Scientist: The target is a DUF2087 domain-containing protein from a Betaproteobacteria bacterium: MNTLKRLLANGPLTGYPTRRADQNLLLRLAAGRFAARRSYTEAEVNEILRGWLATFCAPYGIDHVSMRRYLVDARLLARDTAGSTYRRAAPAQEVDADPAQVLAEIRRERAARKRQHAP

The starting nanobody, numbered sequentially, is: QVQLQESGGGTVQPGGSLKLSCSAAPERGINLLNMGWFRQAPGQEREFVAGIKWNYDKTYYADSVKGRFTISRDNAMNAVYLQMNSVKAEDTAVYYCAASKKTITSWTPEKFGYWGQGTQVTVSS

Predicted starting complex, target first:
Amino acid sequence: MNTLKRLLANGPLTGYPTRRADQNLLLRLAAGRFAARRSYTEAEVNEILRGWLATFCAPYGIDHVSMRRYLVDARLLARDTAGSTYRRAAPAQEVDADPAQVLAEIRRERAARKRQHAP
Amino acid sequence: QVQLQESGGGTVQPGGSLKLSCSAAPERGINLLNMGWFRQAPGQEREFVAGIKWNYDKTYYADSVKGRFTISRDNAMNAVYLQMNSVKAEDTAVYYCAASKKTITSWTPEKFGYWGQGTQVTVSS
């Protein structure tokens, strides 16, 4: 995905993206971390997001609690009326990409170019 | 850790039916996103049969089994099933259940971190 390669071109993300298209892509990727018909506790949602963000973000780059709120605001997750469980709110469009794999690919491409020009 | 266990293998006549099951021993905190079936005949590479992406509620099939095999899951999401109908001699193989907690971009064995031990299906006259 060209947009994801551009977003990660300078290494791990250091903050939440400022462009709306980048935010929308990140939220779609985040929603894809949840099974479509499974209920999750808030602790489970936090742990899934924290672990996922750690694979392609700099330390403290994106707050996983803020990401959870963004997913609810975007209607990609729904909180129940008691506020204790979360579920996918709408059918997600499949996004065939993994930010951690894209970041690793970029790093490998840079290492290969350096070896090509080494003395 | 997730343990996968297959069952339901055996001998079946050509044109017959067989249902395979795979159960995952769930560990709270392991979020499986993909689960499916691969098979391996003697002397062949392991090949994709059918799978579910749970994060998109979407099923996938190899061309060789479309219309004959159906993948499904139970309501508790503890198991997946492979209903094999109109079986053919070329369906003879060891069938493996596989699962991943990562986003997958293709249905290839290297994308899966969890595997069952395999169950033999033999189609014979």
């Amino acid at each position: 995905m060209n947009t994801l390669k551009r977003l990660l071109a300078n290494g791990p993300l250091t903050g939440y993206p400022t462009r709306r298209a980048d935010q929308n892509l990140l939220l779609r990727l985040a929603a894809g971390r949840f099974a479509a018909r499974r209920s999750y506790t808030e602790a489970e949602v936090n742990e899934i997001l924290r672990g996922w963000l750690a694979t392609f973000c700099a330390p403290y780059g994106i707050d996983h609690v803020s990401m959870r709120r963004y997913l609810v605001d975007a209607r990609l997750l729904a909180r129940d009326t008691a506020g204790s469980t979360y579920r996918r709110a709408a059918p997600a469009q499949e996004v065939d990409a993994d930010p951690a794999q894209v970041l690793a690919e970029i790093r490998r491409e840079r290492a290969a170019r350096k070896r090509q020009h080494a003395p | 850790q997730v343990q996968l266990q297959e069952s339901g293998g055996g001998t079946v006549q050509p044109g017959g039916s067989l249902k395979l099951s795979c159960s995952a021993a769930p560990e709270r905190g392991i979020n499986l996103l993909n689960m499916g079936w691969f098979r391996q005949a003697p002397g062949q590479e392991r090949e994709f049969v059918a799978g579910i992406k749970w994060n998109y509620d979407k099923t996938y099939y190899a061309d060789s089994v479309k219309g004959r095999f159906t993948i499904s899951r139970d309501n508790a999401m503890n198991a997946v099933y492979l209903q094999m109908n109109s079986v053919k001699a070329e369906d003879t193989a060891v069938y493996y259940c596989a699962a991943s907690k990562k986003t997958i971009t293709s249905w290839t064995p290297e994308k899966f971190g969890y595997w069952g031990q395999g169950t033999q299906v033999t189609v014979s006259s």

Colleague: Every structure and binding outcome here is computed rather than measured.

Scientist: What happens to binding if we go with R28N, D57Q and Y60I?

Colleague: It gets much weaker in the prediction. The swaps remove the side chains that form salt bridges with target Glu44 and Arg37 and a hydrogen bond with Glu94. The mutant has no reliable pose, so the blame can't be divided.

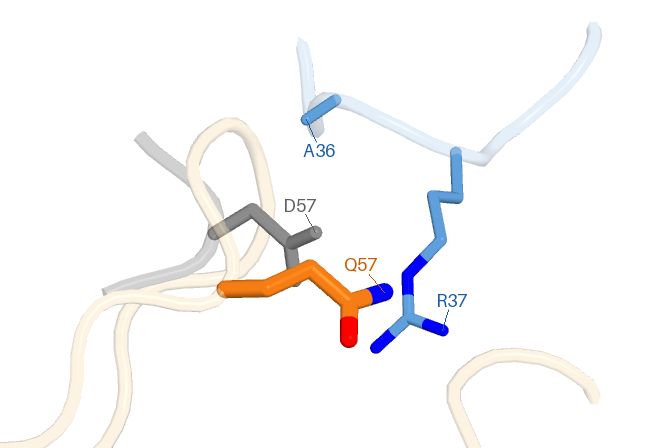
D57Q overlaid on the parent's pose near Ala36 and Arg37, with the old side chain gray, the new orange and target residues blue. In every panel, a dashed line is a polar contact in that particular model; a bond that most other predictions lack is treated as absent in the text.

Scientist: Any binding benefit from N55L, Y56R and D57E?

Colleague: None; they're a large predicted liability, with no dependable pose. Binder Asn55 hydrogen-bonds to the backbone of target Gly32, which leucine's side chain cannot do. The mutant also changes the residues meeting target Ala92 to Glu94 and Arg37.

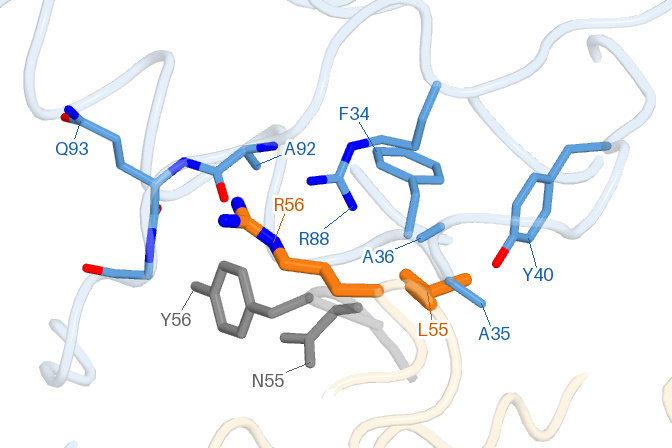
N55L and Y56R overlaid on the parent's pose near target Ala36, Arg88 and Glu94.

Scientist: Does binding get worse or better with I30Y, L32W and D57Q?

Colleague: Much worse, most likely, and the model can't place it. Two CDR1 residues that only graze target Arg38 become bulky aromatics, and the charge pairing with target Arg37 goes again. Either could matter.

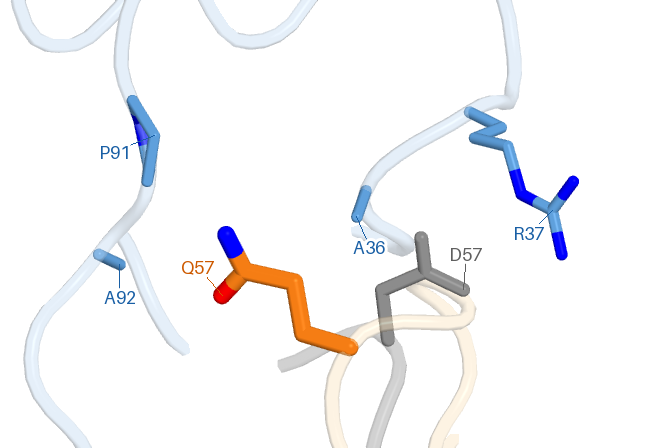
D57Q overlaid on the parent's pose near target Ala36 and Arg37.

Scientist: Relative to the parent, is the W54L, Y56L, T103Y mutant tighter or looser?

Colleague: Tighter, as modelled, so it becomes the parent. In CDR3, Thr103's hydrogen bond to target Arg33 gives way to a tyrosine lying against target Asp96, Ala97 and Asp98, and that broader contact may help. Binder Leu54 keeps the backbone bond to target Ala36, and Leu56 rests on target Glu94 and Asp96. Binder Lys53 switches its salt bridge from Glu94 to Asp96.

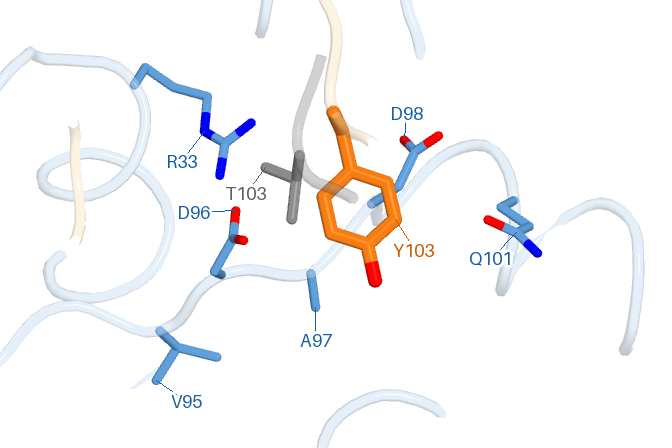
T103Y beside target Arg33, Asp96, Ala97 and Asp98.

Scientist: What happens with G29F, N31L and K101Q?

Colleague: Predicted binding improves, the pose shifts, and all three carry forward. Binder position 31 gives up hydrogen bonds to target Arg33 and Tyr40, but leucine suits the greasy Ile48 it still touches there. Binder Gln101 gains a backbone bond to target Arg33, perhaps helped by shedding a positive charge. Binder Phe29 merely brushes target Arg38.

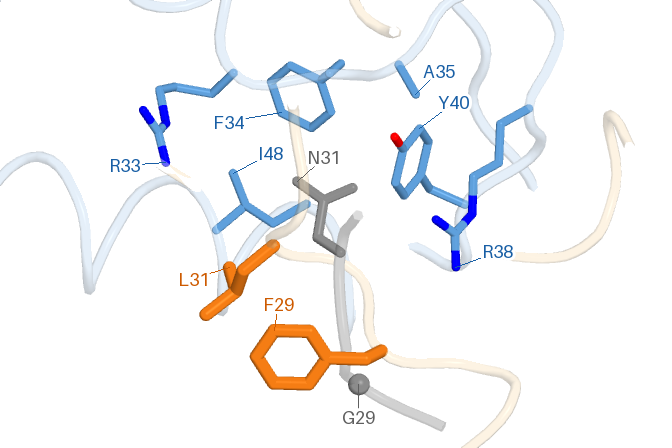
N31L and G29F near target Arg38, Tyr40 and Ile48.

Scientist: Any benefit from R28H, L33V and K102Y?

Colleague: Yes, a predicted benefit, making this the new parent. Binder Lys102 had no lasting contact, whereas tyrosine packs against target Asp98, Ala100 and Gln101, and binder Tyr103 now reaches target Leu29. That plausibly outweighs Val33's looser contact with target Arg33. Binder His28 loses both the salt bridge to target Glu44 and an unfavorable approach to target Arg38.

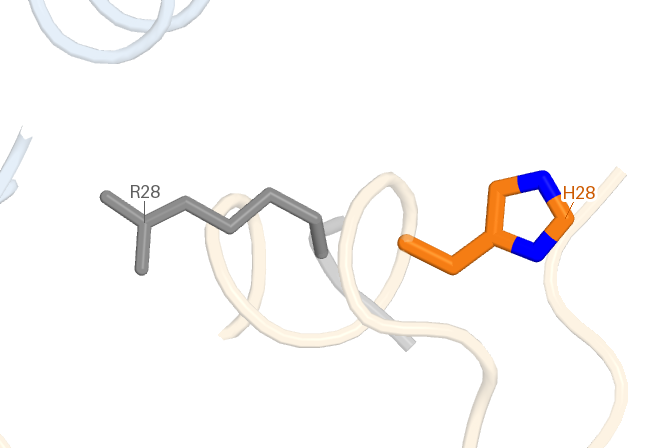
R28H with the old binder overlaid on the new pose, and no target residue close enough to draw.

Scientist: Is binding worse or better with F29P, L31I and I104L?

Colleague: Far worse, most likely, with no trustworthy pose. Proline could constrain CDR1, and isoleucine's branching might fit target Ile48 poorly. Binder Ile104 only skimmed target Val95, so these explanations are tentative.

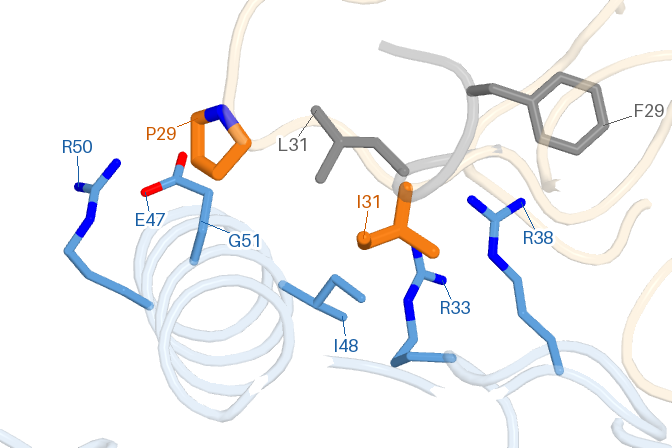
L31I and F29P overlaid on the parent's pose near target Arg38 and Ile48.

Scientist: Is the L54I, D57I, Y103Q mutant tighter or looser?

Colleague: Much looser in the prediction, and its placement is uncertain. By now binder Tyr103 touches target Leu29, Gly32, Arg33, Val95 and Asp98, a spread glutamine probably can't cover. Binder Ile57 also can't pair with target Arg37, and the residue bonding to target Ala36 changes too.

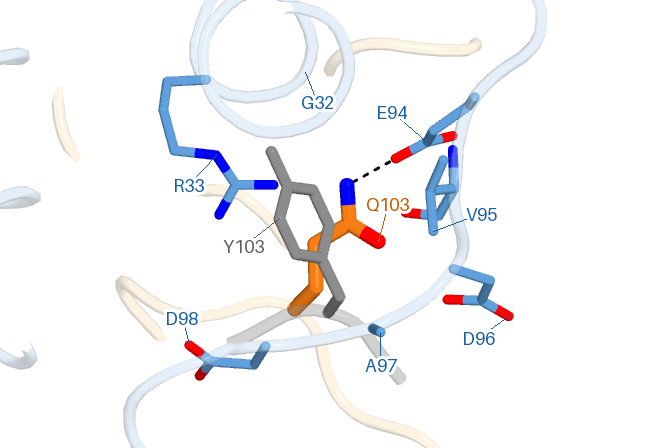
Y103Q beside target Gly32, Arg33, Val95 and Asp98.

Scientist: What happens if we go with I30F, N55S and Q101N?

Colleague: Predicted binding gets much weaker, which the contacts don't really explain. Binder Phe30 keeps target Tyr40, Glu44 and Ile48 and adds Glu47. Binder Ser55 and Asn101 retain their hydrogen bonds. Losses are modest, including position 55's packing on target Ala92 and binder Tyr103's bond to target Arg33.

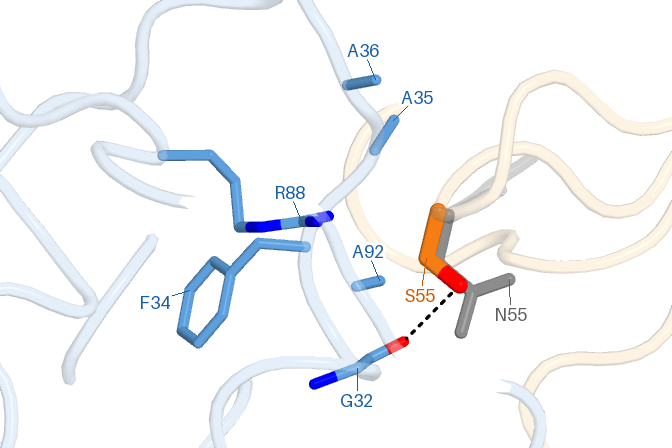
N55S near target Gly32, Arg88 and Ala92.

Scientist: Any benefit from K53V, L54R and Y103L?

Colleague: None; the computed penalty is large and no clear pose emerges. Valine can't replace binder Lys53's salt bridge to target Glu94. Leucine lacks binder Tyr103's reach and hydroxyl, and binder Arg54 adds positive charge by an arginine-rich target loop. All could contribute.

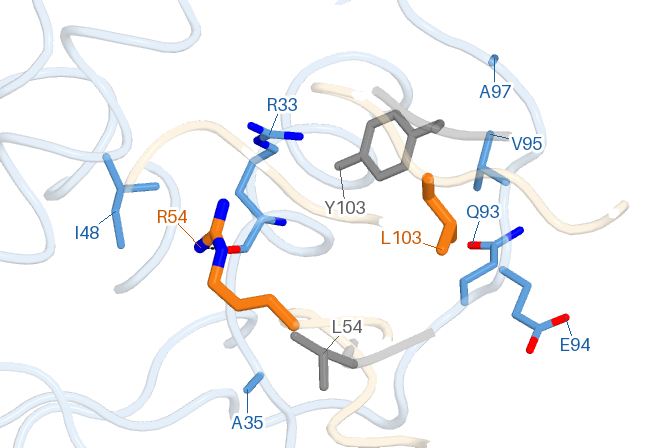
Y103L and L54R near target Arg33, Ala35 and Val95.

Scientist: Worse or better with L31F, V33I and D57N?

Colleague: Most likely neither, so the parent stays. Binder Phe31 touches target Glu47 as well as Ile48, and binder Ile33 packs against target Arg33. Binder Asn57 holds target Arg37 by a hydrogen bond, suggesting the salt bridge is dispensable, unless the added packing compensates.

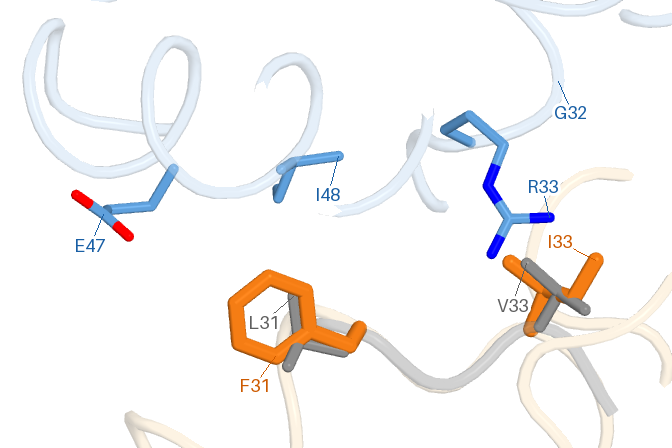
L31F and V33I near target Arg33, Glu47 and Ile48.

Scientist: Tighter or looser with K53Q, L54F and K58D?

Colleague: Far looser, as modelled. Binder Gln53 loses the salt bridge to target Glu94, and binder Asp58 puts an acid where lysine grazed that glutamate. Binder Phe54 adds packing on target Ala35, but neighboring Asn55 loses its bonds to target Gly32 and Arg88.

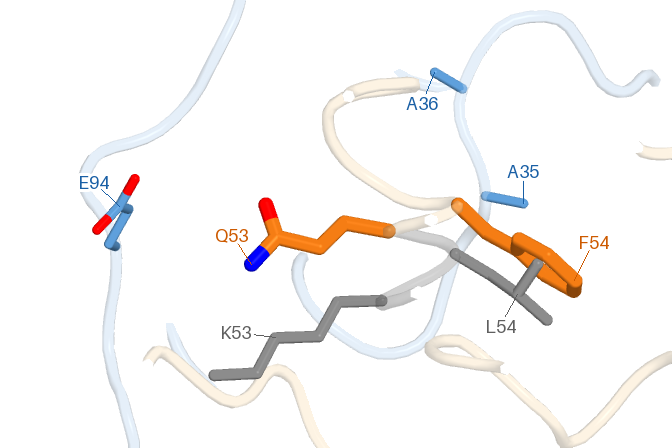
L54F and K53Q near target Ala35, Ala36 and Glu94.

Scientist: What happens with N55H, Y60H and Y102H?

Colleague: Predicted binding gets weaker. Binder His55 loses the hydrogen bond to target Gly32, and His60 drops a faint contact with target Glu94. Binder His102 bonds to target Asp98 but no longer covers Ala100. That bond and a new salt bridge from binder Lys58 to target Glu94 apparently don't compensate.

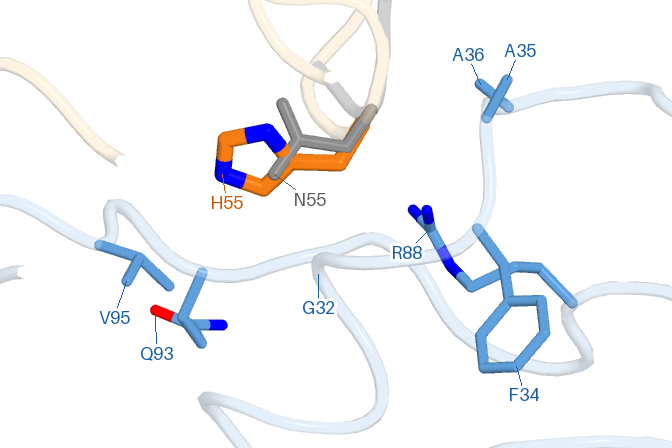
N55H near target Gly32 and Arg88.

Scientist: Any benefit from D57Q, Y102N and Y103E?

Colleague: None; they're a heavy predicted liability. Binder Gln57 still hydrogen-bonds to target Arg37, but CDR3's footprint shrinks: Asn102 touches only target Asp98, and Glu103 only target Val95. Losing both rings while adding an acid near the target's aspartates is a plausible cause.

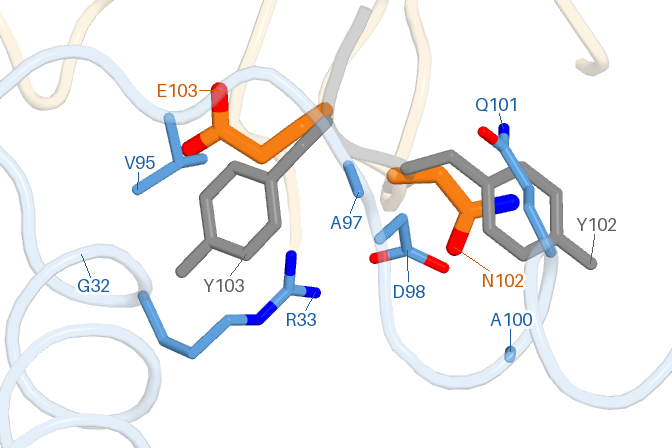
Y103E and Y102N near target Val95, Asp98 and Ala100.

Scientist: Does binding get worse or better with Y60R, Q101H and I104L?

Colleague: Much worse, most likely. Binder His101 keeps the backbone bond to target Arg33, and positions 60 and 104 lose only marginal contacts. The effect may be indirect, since binder Tyr102 leaves target Gln101 and binder Tyr103 leaves target Leu29.

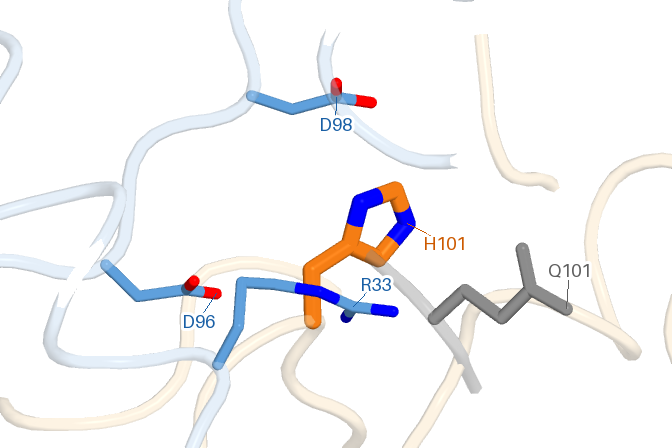
Q101H near target Arg33, Asp96 and Asp98.

Scientist: Relative to the parent, is the L54V, Y60H, Y102R mutant tighter or looser?

Colleague: Much looser, by prediction. Binder Val54 loses the backbone bond to target Ala36, and His60 makes no lasting contact. Binder Arg102 only skims the surface tyrosine covered, suggesting that a charge complementary to target Asp98 doesn't replace a ring.

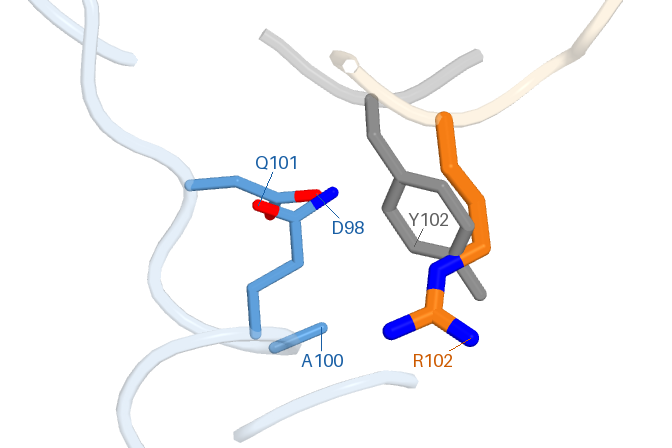
Y102R near target Asp98, Ala100 and Gln101.

Scientist: Which design comes out best overall?

Colleague: The current parent, carrying R28H, G29F, N31L, L33V, W54L, Y56L, K101Q, K102Y and T103Y. It has a confidently modelled interface and far better predicted binding than the start: QVQLQESGGGTVQPGGSLKLSCSAAPEHFILLVNMGWFRQAPGQEREFVAGIKLNLDKTYYADSVKGRFTISRDNAMNAVYLQMNSVKAEDTAVYYCAASQYYITSWTPEKFGYWGQGTQVTVSS

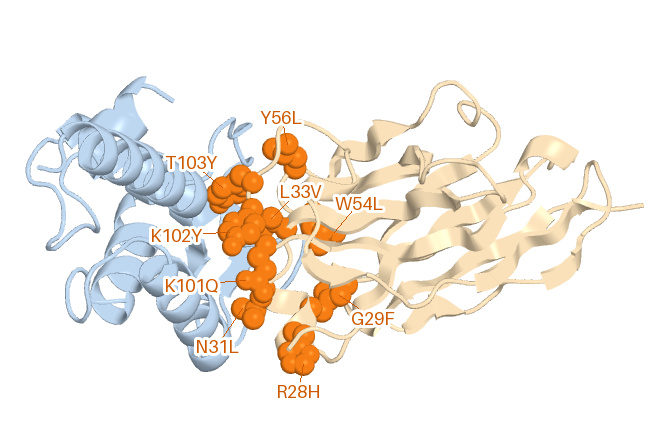
The final complex, with the target pale blue, the binder pale orange and changed side chains as orange spheres.

Scientist: What does this target want from a binder?

Colleague: The predictions favor tyrosines at binder positions 102 and 103, covering target Leu29, Gly32, Arg33 and parts of the stretch from Val95 to Gln101. They favor hydrophobic residues at 30 and 31 against target Ile48, and Gln101 bonding through its backbone to target Arg33.

In CDR2, they favor Lys53 for target Glu94, Leu54 with its backbone bond to target Ala36, Asn55 for target Gly32, Leu56 against target Ala92 to Glu94, and aspartate or perhaps asparagine at 57 for target Arg37.

They argue against replacing either tyrosine, removing Lys53's charge, changing Asn55, or putting isoleucine or valine at 54. Since the swaps come in threes, each single-position preference remains an inference.